A helical minibinder against a Rieske domain-containing protein

The target is a Rieske domain-containing protein from Actinomycetes, or possibly one domain of it: MSEDEQQKPVRVREVSEDVIAVELPGGTVLTDAVCPHRKGRLRFGYVDADRMRITCPLHHSTFSLENGRRLAGPVCDALRIHEQGTPG

The starting design is a 74-residue minibinder: SLAARIIRVLERLIALSSGSARETAEVIKRAVQQLSEKDQKELFRYLKKNRGELEKDFGKFPKEFEELMRLLAQ

Structure prediction before any mutation:
């Protein structure tokens, strides 16, 4: 059972203008680049890799990186999570 | 450094505030600490463009808010 994956730097990259890659020790999650709340840019979000969460810096909306659900912050739609590397 | 100065202003906002303003300041501080220098500069430009949203949380602290905005413009 793996512990927390060493402390690799967490990294967020823009894959396109509409999609970011959140690089975590356990793998990469692709999400929409724009926060559902008020169009914040999640490439600048704070990522909590241990809890698999990303938080938008404009209004602190927090979403699960596992399924996109809003976990904290202002009421808004869920964050769209794209398929994680499985073609077809 | 610029990022360090911005973090210090955010720490003052955290100390002065509560509720949404405190949470926003904490998240911005964490994001600055996590981002590369390149992404920090882009975040600062983005925050500057969104002054109106930041003012909703920080406008009641005008000295700190204006200092933050000045630093973000650099």

All structures and outcomes here are computational predictions, not experimental measurements.

The site spans target strands and loops. The binder's second helix lies against the target's Val10, Tyr46, Val47, Thr55, Pro57 and His60. Its third helix covers the target's Phe44 and Leu58, with Arg41, Arg43 and His59 alongside. Both chains have a Tyr46, so keep the two distinct. Each mutant is made from, and compared with, the working design, the best one so far.

The first mutant has arginine in place of Glu53 and tyrosine in place of Lys56, and it ranks about the same. Both sit in the third helix. Arg53 still touches target His59 but lacks the glutamate's hydrogen bond to it, while neither residue at 56 makes a lasting contact. The starting design stays.

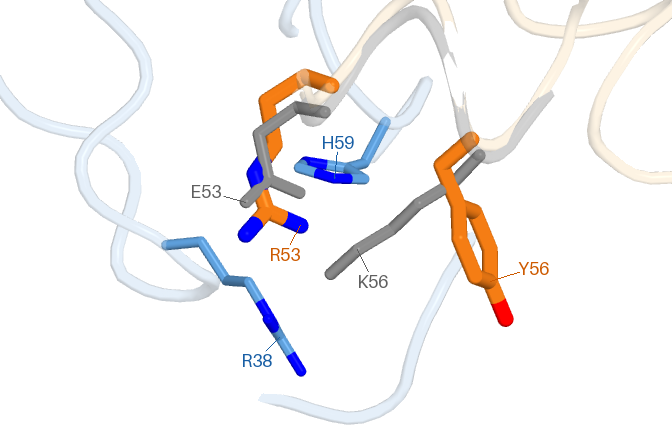
Arginine in place of Glu53 and tyrosine in place of Lys56, with old side chains gray, new ones orange, and target Arg38 and His59 blue. Here and below, any dashes link polar atoms that lie close in one sampled model; a bond that most other predictions lack is treated as absent in the text.

Proline in place of Leu35, in the loop after the second helix, leaves predicted affinity essentially unchanged. The leucine's contact with target Phe44 disappears, as does the hydrogen bond from binder Gln34 to the backbone of target Val47. Neither loss shows a net cost here, and the proline is not kept.

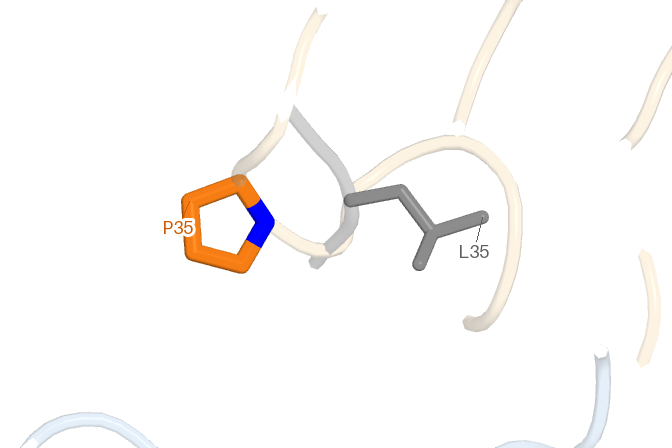
Proline in place of Leu35, with the old binder laid onto the new pose.

With glutamine in place of Glu53, the ranking holds level and the working design stands. The amide keeps both the packing and the hydrogen bond with target His59, suggesting that this contact does not need a negative charge.

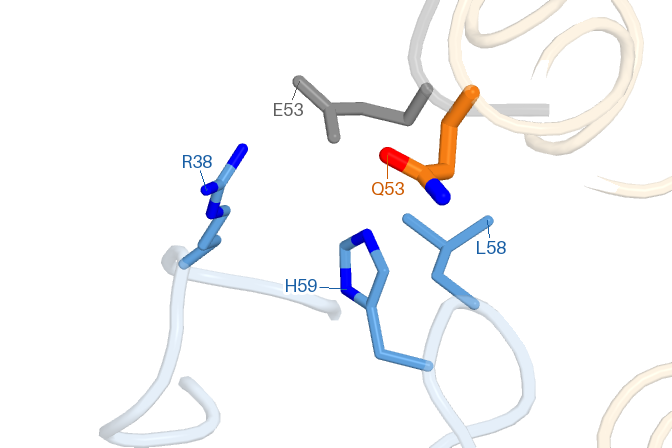
Glutamine in place of Glu53, with target Arg38, Leu58 and His59.

Glutamate in place of Gln34, in the second helix, is predicted to bind far worse and is dropped. The glutamine rests against target Val10 and Tyr46 and hydrogen-bonds to the Val47 backbone, whereas the mutant has no reliable bound position. Glutamate has a similar shape but cannot donate a side-chain hydrogen bond. Because the proline mutant lost that bond without penalty, the cost of partly burying a charge probably matters too.

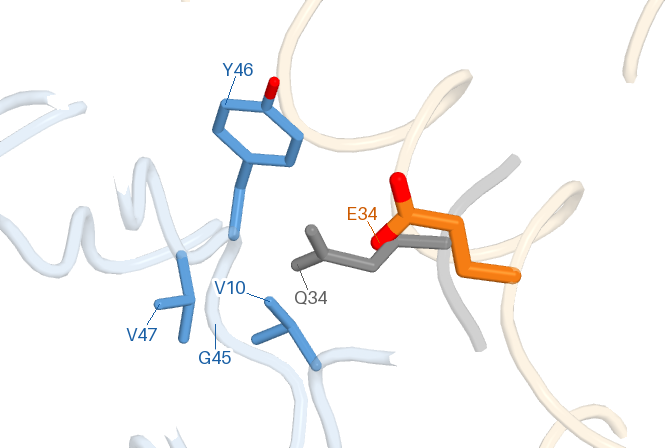
Glutamate in place of Gln34, with target Val10, Gly45, Tyr46 and Val47.

Glutamate in place of Lys56 is expected to enhance affinity. The lysine has no stable partner on the target, but the glutamate forms a salt bridge with target Arg38. Presenting an opposite charge to that arginine is the likely benefit. Glu56 joins the working design.

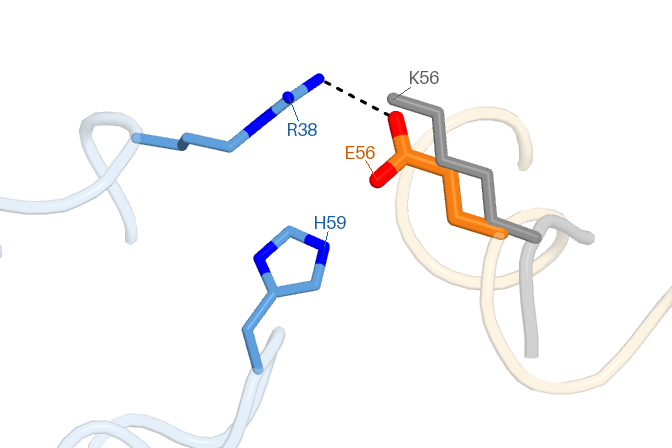
Glutamate in place of Lys56, with target Arg38 and His59.

Threonine in place of Ile28, in the second helix, ranks lower and is set aside. Isoleucine packs against target Pro57, while threonine hydrogen-bonds to that residue's backbone. A new hydrogen bond must displace bonds to water, and this one apparently fails to repay the lost nonpolar packing.

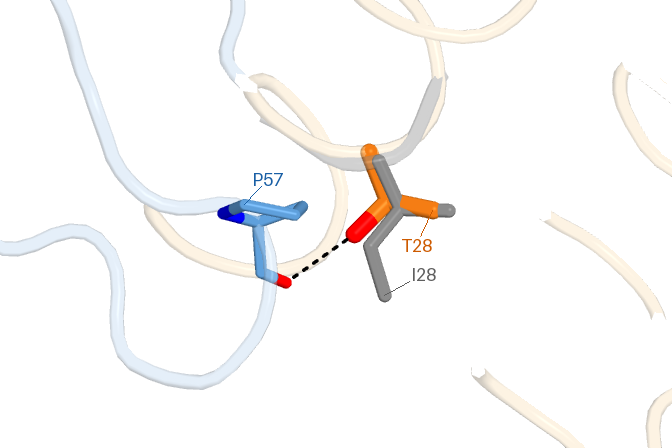
Threonine in place of Ile28, with target Pro57.

A mutant with tyrosine in place of Ser20 and leucine in place of Gln34 ranks far lower and is discarded. In the working design these second-helix residues hydrogen-bond to target His60 and the Val47 backbone, respectively. The mutant cannot be placed on the target with confidence. That fits the sensitivity already seen at 34, but either mutation could be responsible.

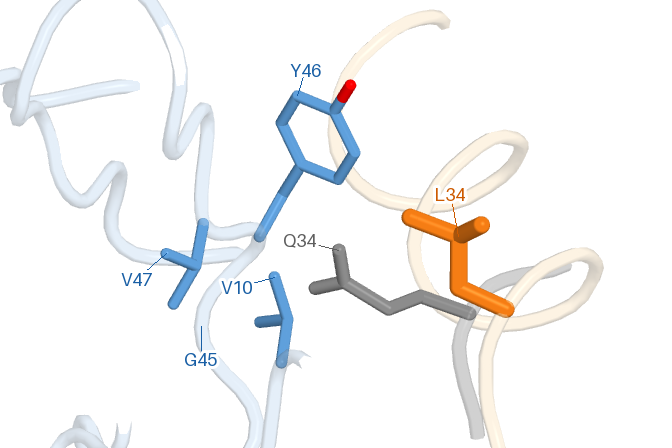
Leucine in place of Gln34, laid onto the earlier design's pose, with target Val10, Gly45, Tyr46 and Val47.

Alanine in place of Leu35 is predicted to bind better and is carried forward. By now the leucine only grazes target Arg43 and Phe44, and alanine makes no persistent contact. Proline also removed the contact without any gain, so the contacts do not explain this result.

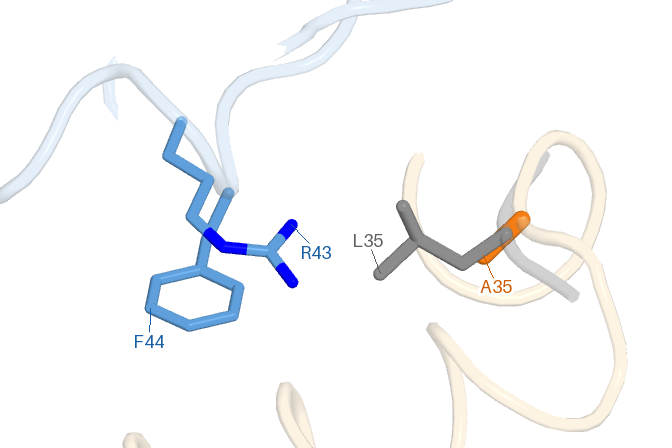
Alanine in place of Leu35, with target Arg43 and Phe44.

Together, tyrosine in place of Arg30 and alanine in place of the binder's Tyr46 are expected to reduce affinity sharply. Arg30, in the second helix, leans on target Tyr46. The binder's own Tyr46, in the third, fits against target Arg41, Phe44 and Leu58 and hydrogen-bonds to the Arg41 backbone. No dependable complex emerges, and this pair alone cannot apportion the blame. Neither mutation is kept.

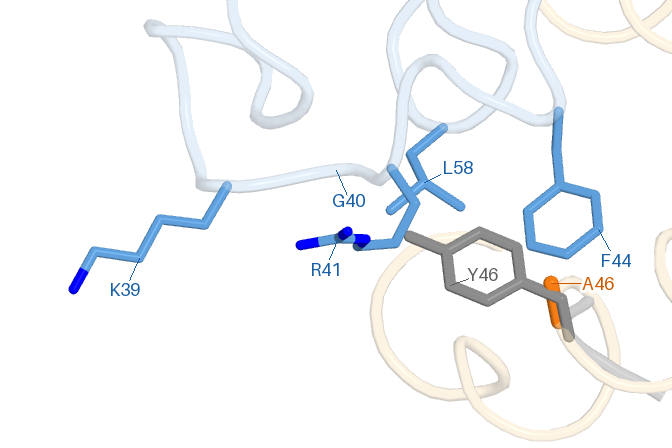
Alanine in place of binder Tyr46, laid onto the earlier design's pose, with target Lys39, Gly40, Arg41, Phe44 and Leu58.

Valine in place of the binder's Tyr46 ranks far lower and is rejected. Again the bound position is uncertain, so replacing this tyrosine can be enough by itself. Valine is nonpolar, but it presumably cannot span the surface that the ring covers, and it has no hydroxyl to offer the target backbone.

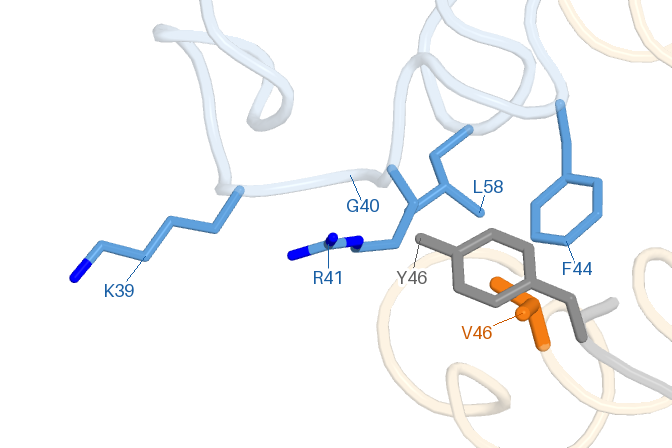
Valine in place of binder Tyr46, with target Lys39, Gly40, Arg41, Phe44 and Leu58.

With tyrosine in place of Glu53, the design is predicted to bind worse, so glutamate stays. In the current working design, Glu53 forms a salt bridge with target Arg38 besides hydrogen-bonding to His59. Tyrosine lies against target Arg38, Leu58 and His59 but loses those polar interactions, which probably explains the drop. The tolerated arginine and glutamine were tried before this salt bridge appeared, so they may have had less to lose.

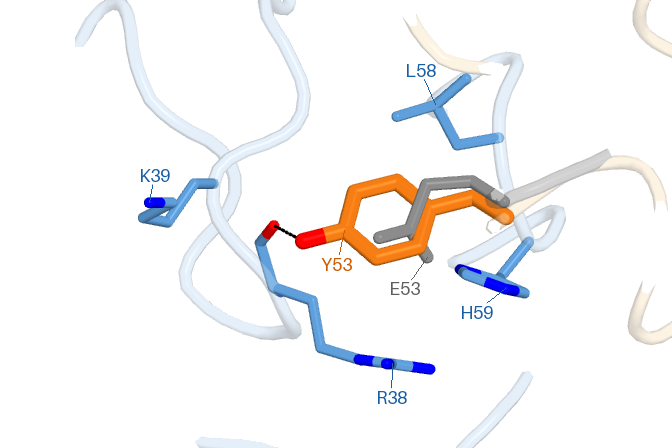
Tyrosine in place of Glu53, with target Arg38, Lys39, Leu58 and His59.

Lysine in place of Glu26 makes no appreciable difference to the ranking and is not adopted. Although this position is in the second helix, neither side chain engages the target consistently, which may be why reversing the charge matters so little.

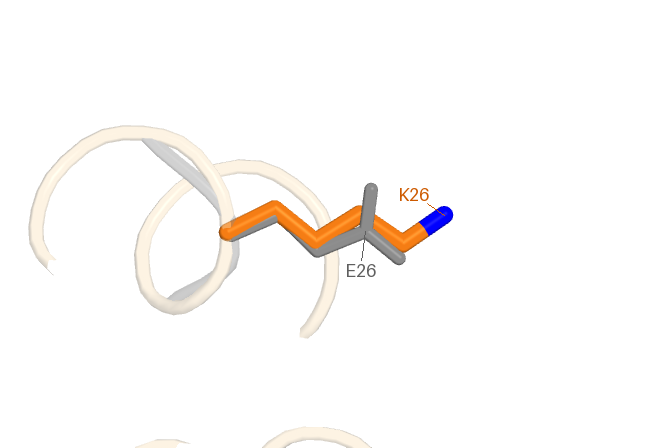
Lysine in place of Glu26 on the binder.

Combining lysine in place of Val27 with alanine in place of Ile28 is expected to reduce affinity greatly. In the second helix, valine touches target Thr55 and His60, while lysine keeps only Thr55. Alanine loses the isoleucine's contact with target Pro57. Thinning this nonpolar patch is a plausible cause, though the share of each mutation is unknown. Both are left behind.

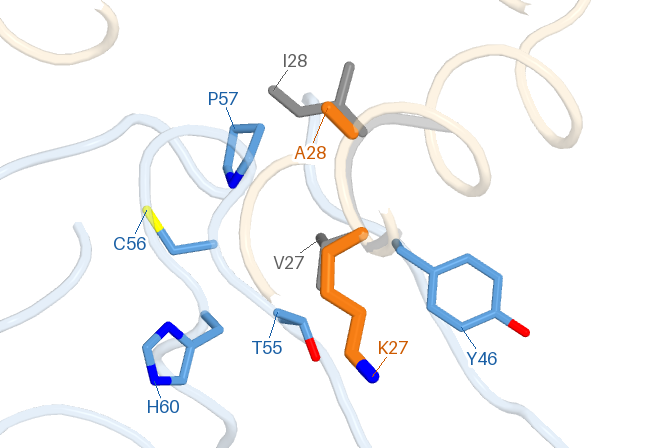
Lysine in place of Val27 and alanine in place of Ile28, with target Tyr46, Thr55, Cys56, Pro57 and His60.

The mutant with aspartate in place of Ser20 and glycine in place of Asp39 ranks about level with the working design, which is retained. Asp20 preserves the hydrogen bond to target His60 and also packs against it. Gly39, in the third helix, gives up a salt bridge with target Arg43. The effects could both be small, or they could cancel.

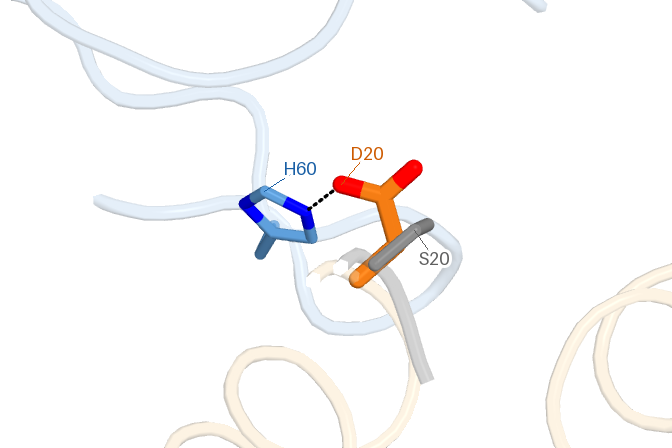
Aspartate in place of Ser20, with target His60.

Leucine in place of Ala31, in the second helix, is predicted to bind worse and is not kept. Alanine just brushes target Phe44 and Tyr46, and leucine presses against target Tyr46 and Pro57. Meanwhile binder Val27 loses target His60, and binder Gln34 loses both target Val10 and its hydrogen bond to Val47. The larger side chain seems to wedge its neighbours away from the surface.

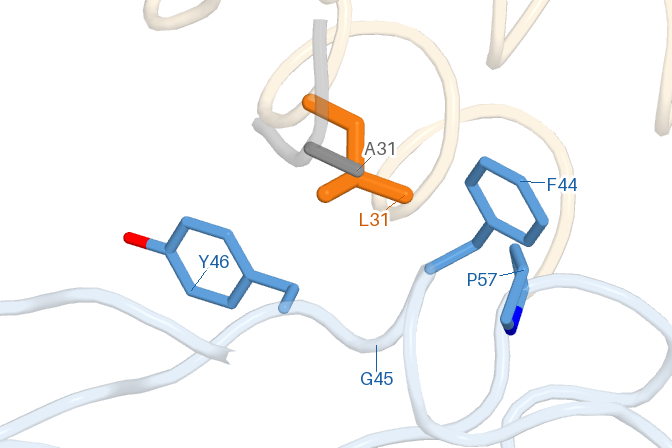
Leucine in place of Ala31, with target Phe44, Gly45, Tyr46 and Pro57.

With glutamate in place of Asn50 and threonine in place of Asp57, the mutant ranks higher and becomes the working design. Both lie in the third helix. Position 50 rests on target Leu58 before and after, while Thr57 adds a faint touch on target His59 to a similarly faint one on Leu58. These small differences do not clearly account for the gain, and neither mutation can be credited alone.

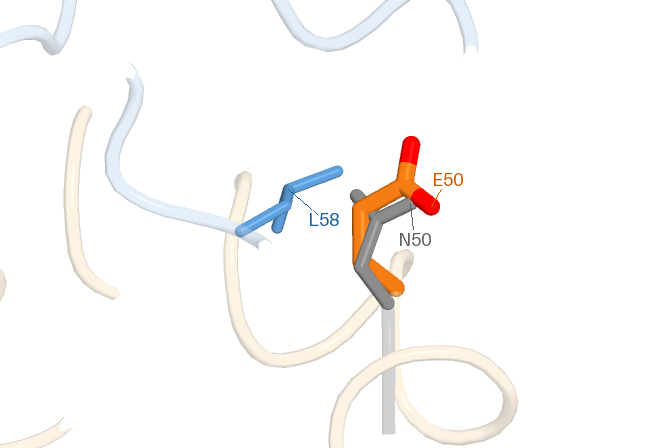
Glutamate in place of Asn50, with target Leu58.

Glycine in place of Asp39, now by itself, is expected to leave affinity much as it is and is not taken up. The salt bridge with target Arg43 is lost again. It appears dispensable, perhaps because binder Glu42 also pairs with that arginine.

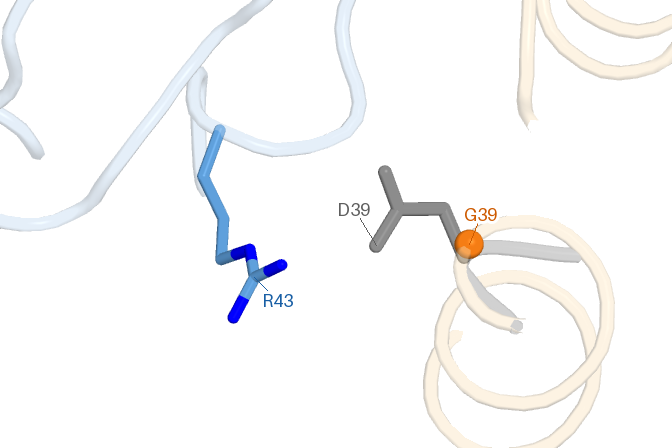
Glycine in place of Asp39, with target Arg43.

The best design overall has alanine in place of Leu35, glutamate in place of both Asn50 and Lys56, and threonine in place of Asp57. It ranks far higher than the start, and its interface is predicted with confidence.

Its sequence is: SLAARIIRVLERLIALSSGSARETAEVIKRAVQQASEKDQKELFRYLKKERGELEETFGKFPKEFEELMRLLAQ

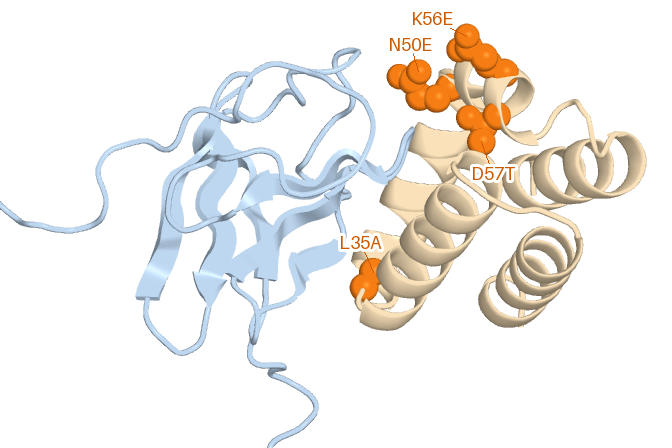
The final complex, with the target pale blue, the binder pale orange, and side chains that differ from the start as orange spheres.

For this target, the predictions favor a binder anchored by tyrosine at 46 and glutamine at 34, each combining packing with a hydrogen bond to the target backbone. They favor nonpolar side chains at 27 and 28, with the clearest evidence for isoleucine against target Pro57, and small alanines at 31 and 35. Glutamates at 53 and 56 suit target Arg38, and binder Glu50 and Thr57 are favored as a pair near target Leu58. Charge at 26 and 39 appears to matter little. The predictions argue against shrinking the binder's Tyr46, placing an acid at 34, making 28 polar, crowding 31, or trading the polar contacts of Glu53 for an aromatic ring.